Side-chain swaps in a nanobody against a DksA C4-type domain protein

The target is a DksA C4-type domain-containing protein from Pseudomonadota.

Target sequence: MTVREHEIRERQFEFDEKRRKLRDLNDLRQHIEASLDRIASGPAGSYGDNRPVEERRETLRKSLDDIDRQISETEIAMEAARSFLEESENVRDGYDRVPVAVGKGRGRGQVEHIRIVRAQRG

Starting nanobody, numbered sequentially along the chain: QVQLQESGGGLVQAGGSLRLSCAASGSISSDDIVGWYRQAPGKQREFVAISFSRVTTYAGSVKGRFTISRDNAKNTVYLQMNSLEPEDTAVYYCNVDKYGDEYWGQGTQVTVSA

Predicted starting complex, target first:
């Protein structure tokens, strides 16, 4: 296996790892948002003293700050890895495999291309 | 019902380290959200660290110094605290959220002397 082929496999692993991380971050975010909604919808009895409830809600909101930052960082890293893989695959194949072309898709076209990369993970 | 018991707190000098443990009476799975929170006297309880599946997240004030981990086979959650500062003095609480059902420990005191 050449040095270039090792680099491609490493980038494929990095992309798959980032995609799994992004899924977990989004799932965690959903759990936290569901918890926030449940607290906001609590029984009237829980409004007798709202300070503990508001403290719990504020704590949960603060955890979203770091989660959202990680989501953004992970998305940026995935795009960088995807771009590297496309360039490396074109060089490895020996000619420009012009993509896509057709039908200038919206993000779905890119999502479909990303799915092809994800299928290689398993 | 899951019961949580923290341990490992104590008095330590600034710059020191402590490892907190949280033993759960029931199973903990990767789908459970586990975390550590802390409350200093006169302040609100604040988020410290959360672990879910393969992701972790930390409050800005502890990032790089604290590490949450878990051993699901032992039903135990850990918080490794390094480079402790007096501002880390608080009661530390373990939390497990099993798809909306929250469980809390009684807390363990951490005191960091200058």
């Amino acid at each position: 296996m050449t040095v270039r082929e090792h680099e491609i496999r490493e980038r494929q692993f990095e992309f798959d790892e980032k995609r799994r991380k992004l899924r977990d971050l989004n799932d965690l975010r959903q759990h936290i948002e569901a918890s926030l909604d449940r607290i906001a919808s609590g029984p009237a009895g829980s409004y007798g003293d709202n300070r503990p409830v508001e403290e719990r809600r504020e704590t949960l909101r603060k955890s979203l700050d770091d989660i959202d930052r990680q989501i953004s960082e992970t998305e940026i890293a995935m795009e960088a890895a995807r771009s590297f893989l496309e360039e490396s695959e074109n060089v490895r194949d020996g000619y420009d495999r012009v993509p896509v072309a057709v039908g200038k898709g919206r993000g779905r076209g890119q999502v479909e291309h990303i799915r092809i990369v994800r299928a290689q993970r398993g | 019902q899951v019961q949580l018991q923290e341990s490992g707190g104590g008095l330590v000098q600034a710059g020191g380290s402590l490892r907190l443990s949280c033993a759960a009476s029931g199973s903990i799975s990767s789908d459970d959200i586990v975390g550590w929170y802390r409350q200093a006297p006169g302040k609100q309880r604040e988020f410290v660290a959360i672990s879910f599946s393969r992701v972790t997240t930390y409050a800005g004030s502890v990032k790089g110094r604290f590490t949450i981990s878990r051993d699901n086979a032992k039903n135990t959650v850990y918080l490794q605290m390094n480079s402790l500062e007096p501002e880390d003095t608080a009661v530390y609480y373990c939390n497990v959220d099993k798809y909306g059902d929250e469980y809390w420990g009684q807390g363990t005191q951490v005191t960091v002397s200058a």

All structures and outcomes here come from computer prediction, and real binding may differ.

The first variant, I33L+Y58R, ranks lower than the starting nanobody, which serves as the template until a variant improves on it. In the template, I33 of CDR1 rests against target L28 and H31, and the backbone of Y58 in CDR2 hydrogen bonds to target D66. The variant cannot be placed on the target with confidence, so its contacts are unknown and neither swap can be singled out.

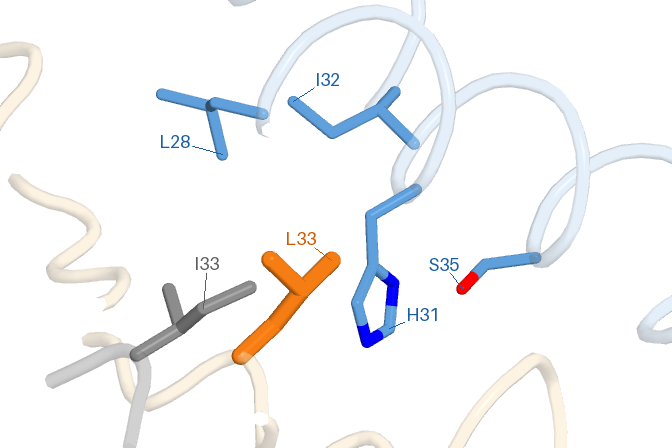
I33L beside target L28, H31, I32 and S35, with the old side chain in gray, the new one in orange and target residues in blue. Only one of the repeated predictions is pictured each time, with dashes for its possible hydrogen bonds; only those that persist from model to model count as bonds in the text.

I50V, in CDR2, brings a large predicted loss. The template's I50 lies against target L28, whereas the valine variant has no reliable modelled position on the target. Valine is just one methylene group smaller, which suggests that this hydrophobic contact depends on the full reach of isoleucine.

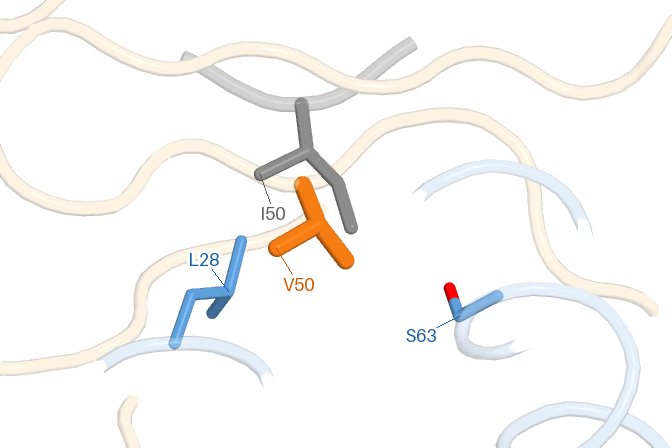
I50V with target L28 and S63.

With I33V+G100E, predicted affinity is higher. V33 keeps the contacts with target L28 and H31. In CDR3, the backbone hydrogen bond from G100 to target R38 disappears, and E100 finds no lasting partner. Its neighbors engage instead: binder D97 forms a salt bridge with R38, and the backbone of binder Y99 bonds to H31 and R38. Replacing a flexible glycine may favor a better loop shape, although the two swaps are not tested separately. Both enter the template.

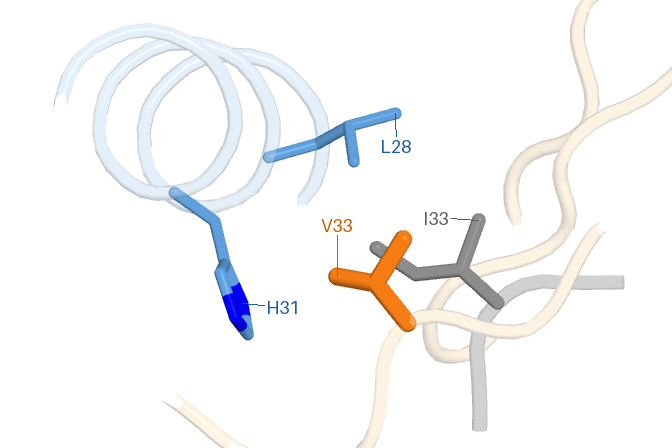
I33V with target L28 and H31.

The CDR2 pair S53R+T57K ranks lower. R53 trades serine's hydrogen bond to target D24 for salt bridges with D24 and D27, but also comes near the positive target R23. K57 replaces threonine's hydrogen bond to target D66 with a salt bridge and no longer touches target I67. Nearby, binder K63 loses its own bridge to D66, binder T56 its backbone bond to target Q70, and binder F47 its contact with target S63. The long, charged side chains seem to disturb more than their new ion pairs repay.

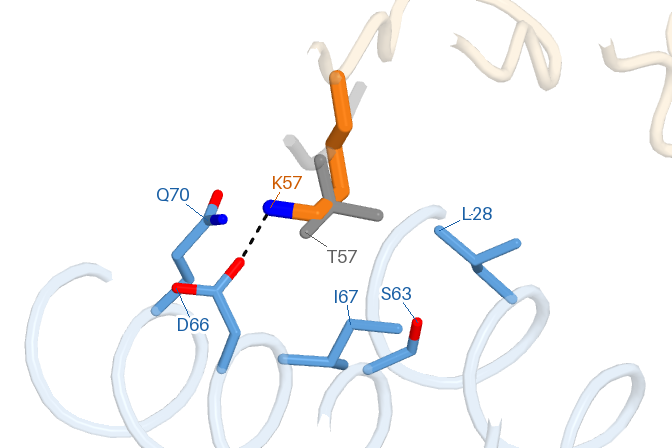
T57K among target L28, S63, D66, I67 and Q70.

E102D, in CDR3, gives a large predicted gain. The glutamate forms a salt bridge with target R56. The aspartate pairs with target R38 instead, hydrogen bonds to and rests against target S46, and makes backbone-to-backbone bonds with target G45 and Y47. Binder D101 also meets G45, and binder R45 meets target R51 despite their like charges. Keeping the charge on a shorter side chain apparently lets CDR3 lie close along the target's loop. D102 is carried into the template.

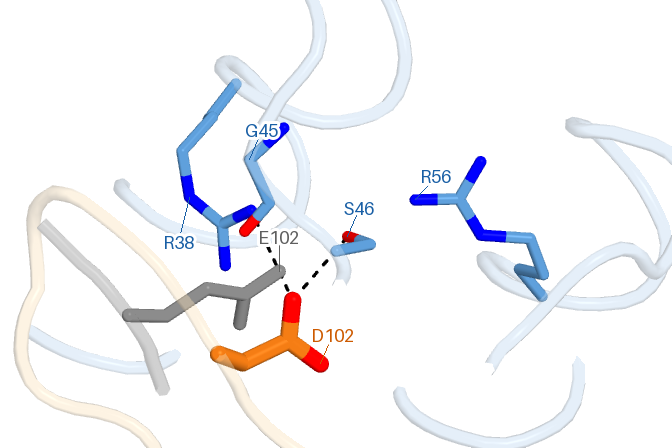
E102D with target R38, G45, S46 and R56.

Predicted affinity is much lower for Y58R+D97E. The template's D97 hydrogen bonds to target H31 and S35 and pairs with R38. E97 keeps the last two but misses H31, as does the backbone of binder Y99. R58 preserves the backbone bond to target D66, yet binder K63 loses its bridge to that residue and binder I50 leaves target L28. Glutamate may be too long for its site, but contacts weaken around both swaps, and either could be responsible.

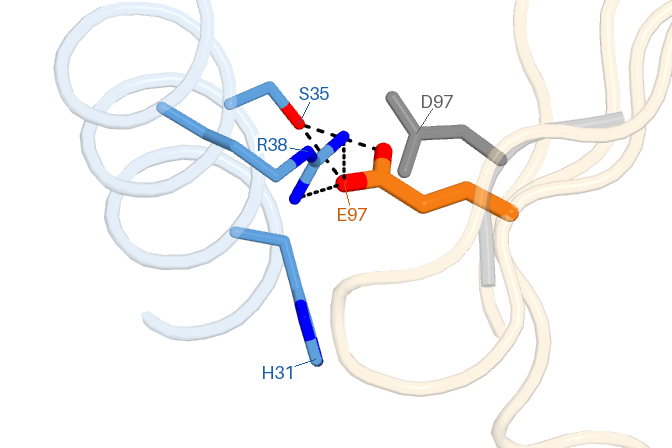
D97E with target H31, S35 and R38.

D97Y+Y99Q, both in CDR3, also ranks far below the template. Y97 leans on target H31 but gives up aspartate's hydrogen bonds and, being neutral, cannot form the salt bridge with R38. Y99 lies against target H31 and A34 while its backbone bonds to H31 and R38; Q99 holds none of these steadily. The pair thus strips both polar and ring contacts from the same stretch of target helix.

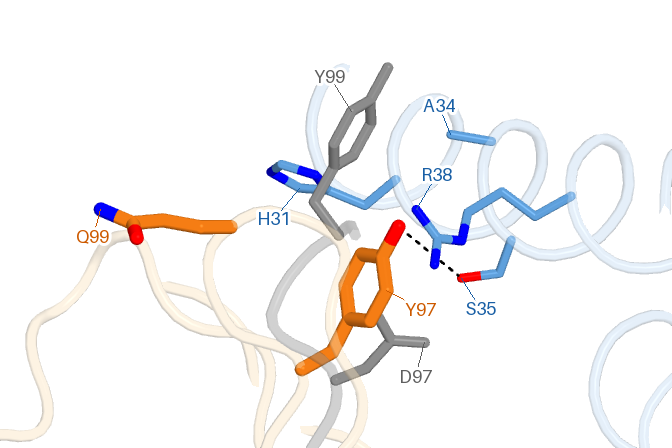
D97Y+Y99Q with target H31, A34, S35 and R38.

Y99D alone causes a large predicted loss. D99 makes no persistent contact with the target, and other binder residues let go too: D97 of target H31, D101 of G45 and Y58 of D66. Aspartate has the same backbone groups as tyrosine, yet the backbone bonds to H31 and R38 vanish. The likely lesson is that the ring, by resting on H31 and A34, holds the main chain where it can make those bonds.

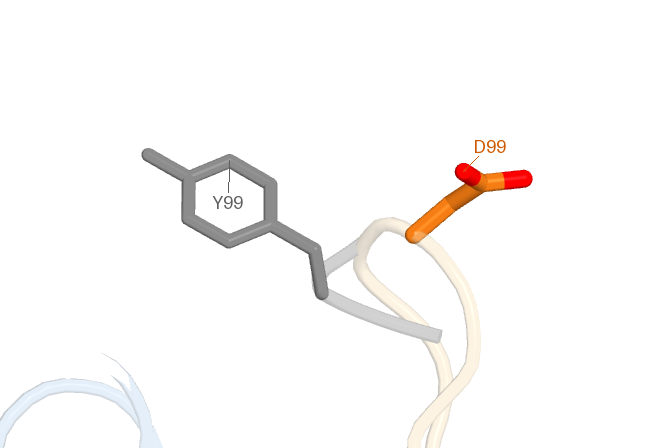
Y99D, with the old binder laid onto the new pose and no target residue close enough to draw.

Y103W leaves predicted affinity essentially unchanged. At this CDR3 position, tyrosine and tryptophan both lie against target Y47. The site appears to have room for a larger ring without rewarding it, and the template keeps Y103.

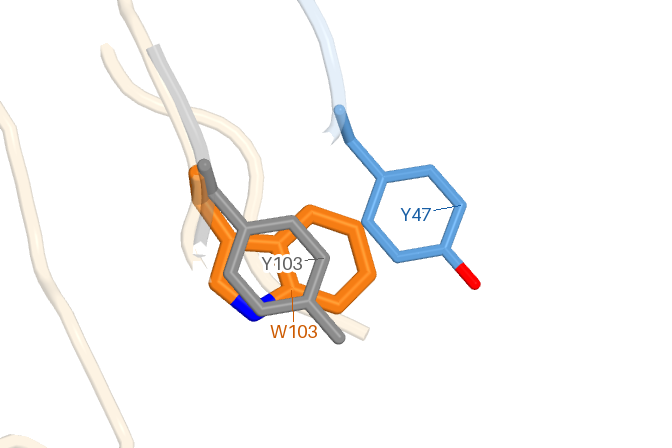
Y103W with target Y47.

R54N+Y103F ranks level with the template and is not adopted. R54, in CDR2, forms a salt bridge with target D24 but also presses against the like-charged target R20. N54 only grazes D24, so an attraction and a repulsion are removed together and may roughly cancel. F103 still rests on target Y47, suggesting that the tyrosine hydroxyl is dispensable.

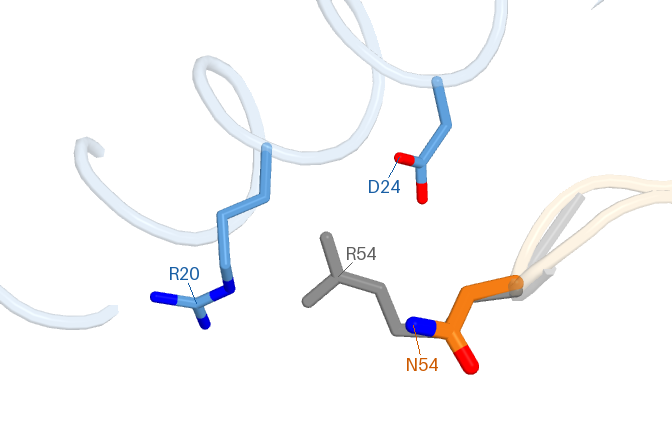
R54N with target R20 and D24.

For R54I+Y103E, the predicted loss is large. I54 touches target R20, K21 and D24, placing a hydrophobic group among charges with no salt bridge. E103 fails to hold target Y47, and the damage spreads along CDR3: binder D101 leaves target G45 and Y47, and binder Y99 loses its bond to H31. Since the variant with N54 and F103 holds its rank, losing the ring at 103 is a plausible cause, though I54 may contribute.

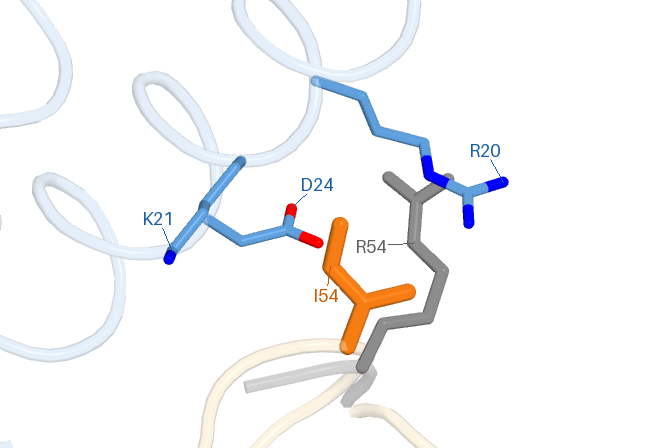
R54I with target R20, K21 and D24.

K98H+D102Y lowers predicted affinity sharply. K98, in CDR3, only brushes target H31, and H98 has no stable contact, so little changes there directly. Y102 rests against target R56 but abandons aspartate's salt bridge with R38 and all its bonds to target G45, S46 and Y47. Binder D97 and Y99 also lose their hydrogen bonds to H31. The bulky, neutral ring at 102 is the likelier cause, although this pair does not isolate it.

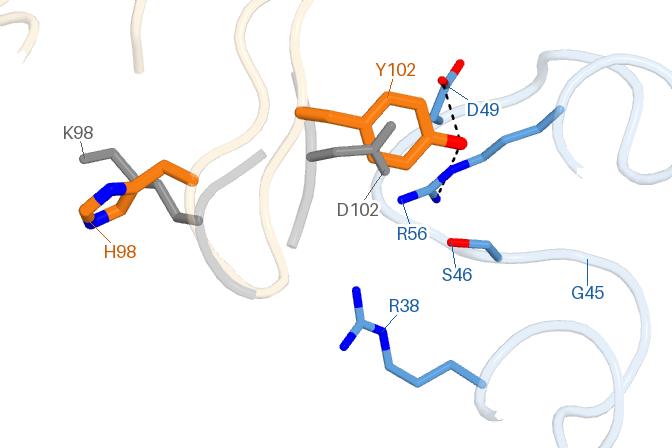
K98H+D102Y with target R38, G45, S46, D49 and R56.

Y58P ranks far lower. The backbone hydrogen bond to target D66 is gone, and P58 only skims D66 and Q70. Binder T57 and K63 lose their hydrogen bond and salt bridge to D66 as well. Proline has no backbone NH to donate and restricts the shape of the chain, which probably explains why this cluster of bonds comes apart.

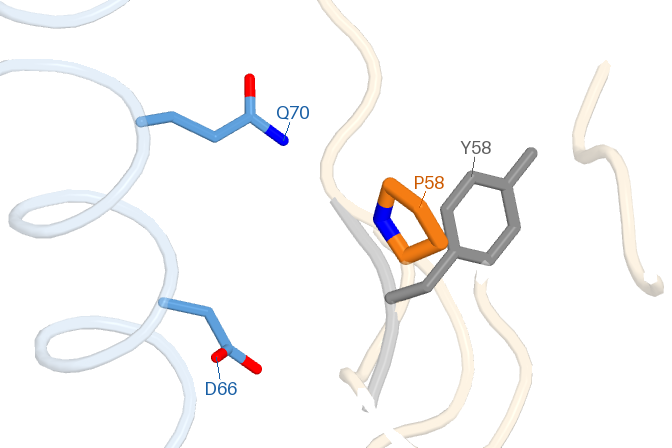
Y58P with target D66 and Q70.

D101L produces neither a clear predicted gain nor a loss. Leucine sits against target G45 and Y47 just as aspartate does, so this CDR3 position seems to supply surface contact with no need for a charge. The template retains D101.

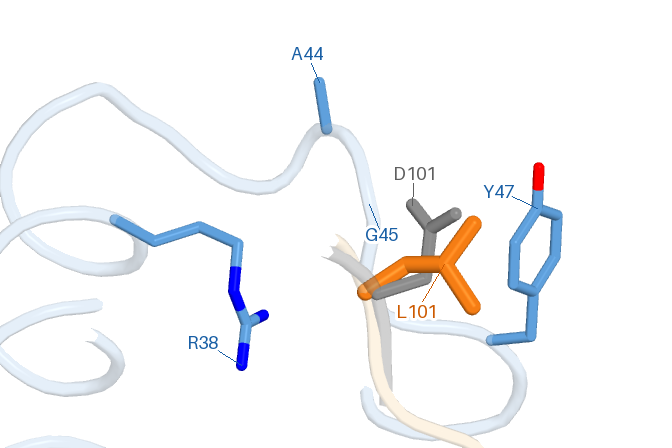
D101L with target R38, A44, G45 and Y47.

Predicted affinity is lower with T56H+D101Q. In CDR2, H56 keeps threonine's backbone bond to target Q70. Q101 gains a hydrogen bond to the backbone of target G45 but gives up the packing against G45 and Y47. Meanwhile binder D102 loses its backbone bond to G45, and binder Y99 its bond to H31. Glutamine may compete with its neighbor for G45, though an effect of H56 cannot be excluded.

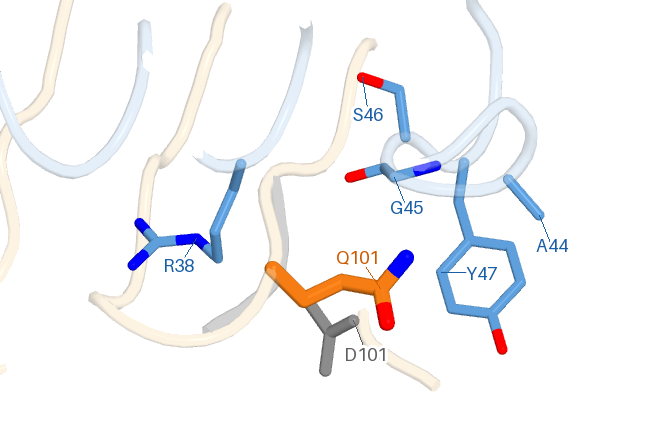
D101Q with target R38, A44, G45, S46 and Y47.

R54W+Y58R shows a large predicted loss. W54 makes only glancing contact with target D24 in place of the salt bridge, and R58 no longer forms the backbone bond to target D66. Binder I50, Y99 and D101 lose contacts with target L28, H31 and G45, respectively, suggesting a broad shift in the pose. All three variants containing Y58R rank lower, which casts suspicion on it, but each carries a second swap.

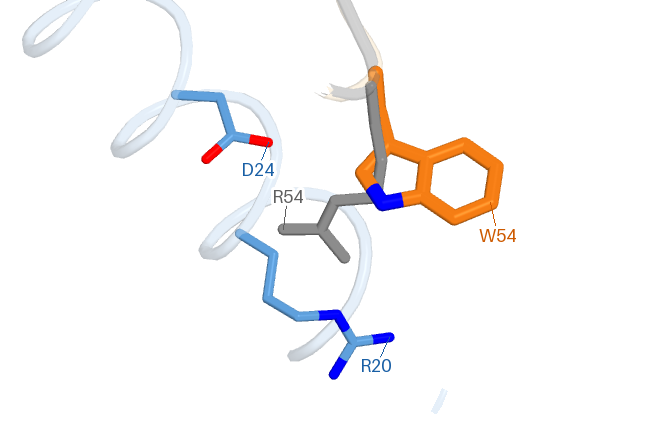
R54W with target R20 and D24.

F52Y, in CDR2, ranks about the same as the template. Phenylalanine covers target D27 and L28, and tyrosine keeps both while also touching D24. The added hydroxyl makes no modelled hydrogen bond, consistent with the ring doing the useful work. F52 stays.

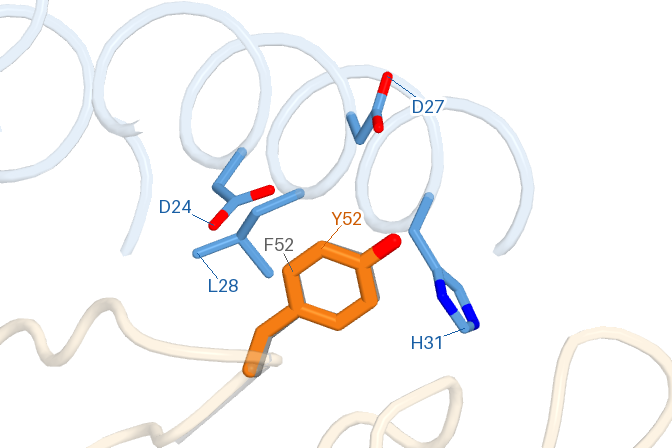
F52Y with target D24, D27, L28 and H31.

The best design overall carries I33V+G100E+E102D. It ranks far above the starting nanobody, and its interface is predicted with confidence.

Final nanobody: QVQLQESGGGLVQAGGSLRLSCAASGSISSDDVVGWYRQAPGKQREFVAISFSRVTTYAGSVKGRFTISRDNAKNTVYLQMNSLEPEDTAVYYCNVDKYEDDYWGQGTQVTVSA

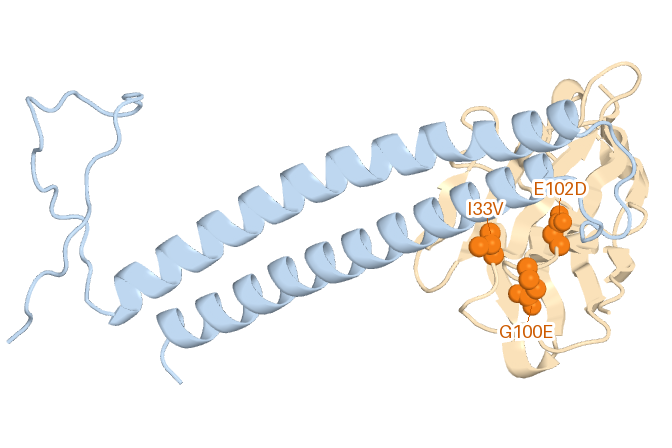
The whole final complex, with the target in pale blue, the binder in pale orange and the side chains that differ from the start as orange spheres.

Against this target, the predictions favor a closely fitted hydrophobic cover for target L28, supplied by binder V33, I50 and an aromatic residue at 52, with isoleucine preferred over valine at 50. In CDR3, they favor short acidic side chains at 97 and 102, both paired with target R38. D97 also bonds to target H31 and S35, while D102 ties the binder to the target loop from G45 to Y47. Tyrosine is favored at 99, against target H31 and A34, and any of the three aromatic residues tried at 103 can cover target Y47. Target D66 is best met by binder T57, K63 and the backbone of Y58.

There is some freedom at binder positions 54 and 101, where asparagine and leucine, respectively, appear tolerated. The predictions argue against proline at 58 and aspartate at 99. Less certainly, because the swaps come in pairs, they also disfavor arginine at 58, longer or bulkier replacements for D97 and D102, an acid at 103, and long positive side chains at 53 and 57. A new salt bridge or hydrogen bond is not expected to help if it displaces the contacts around it.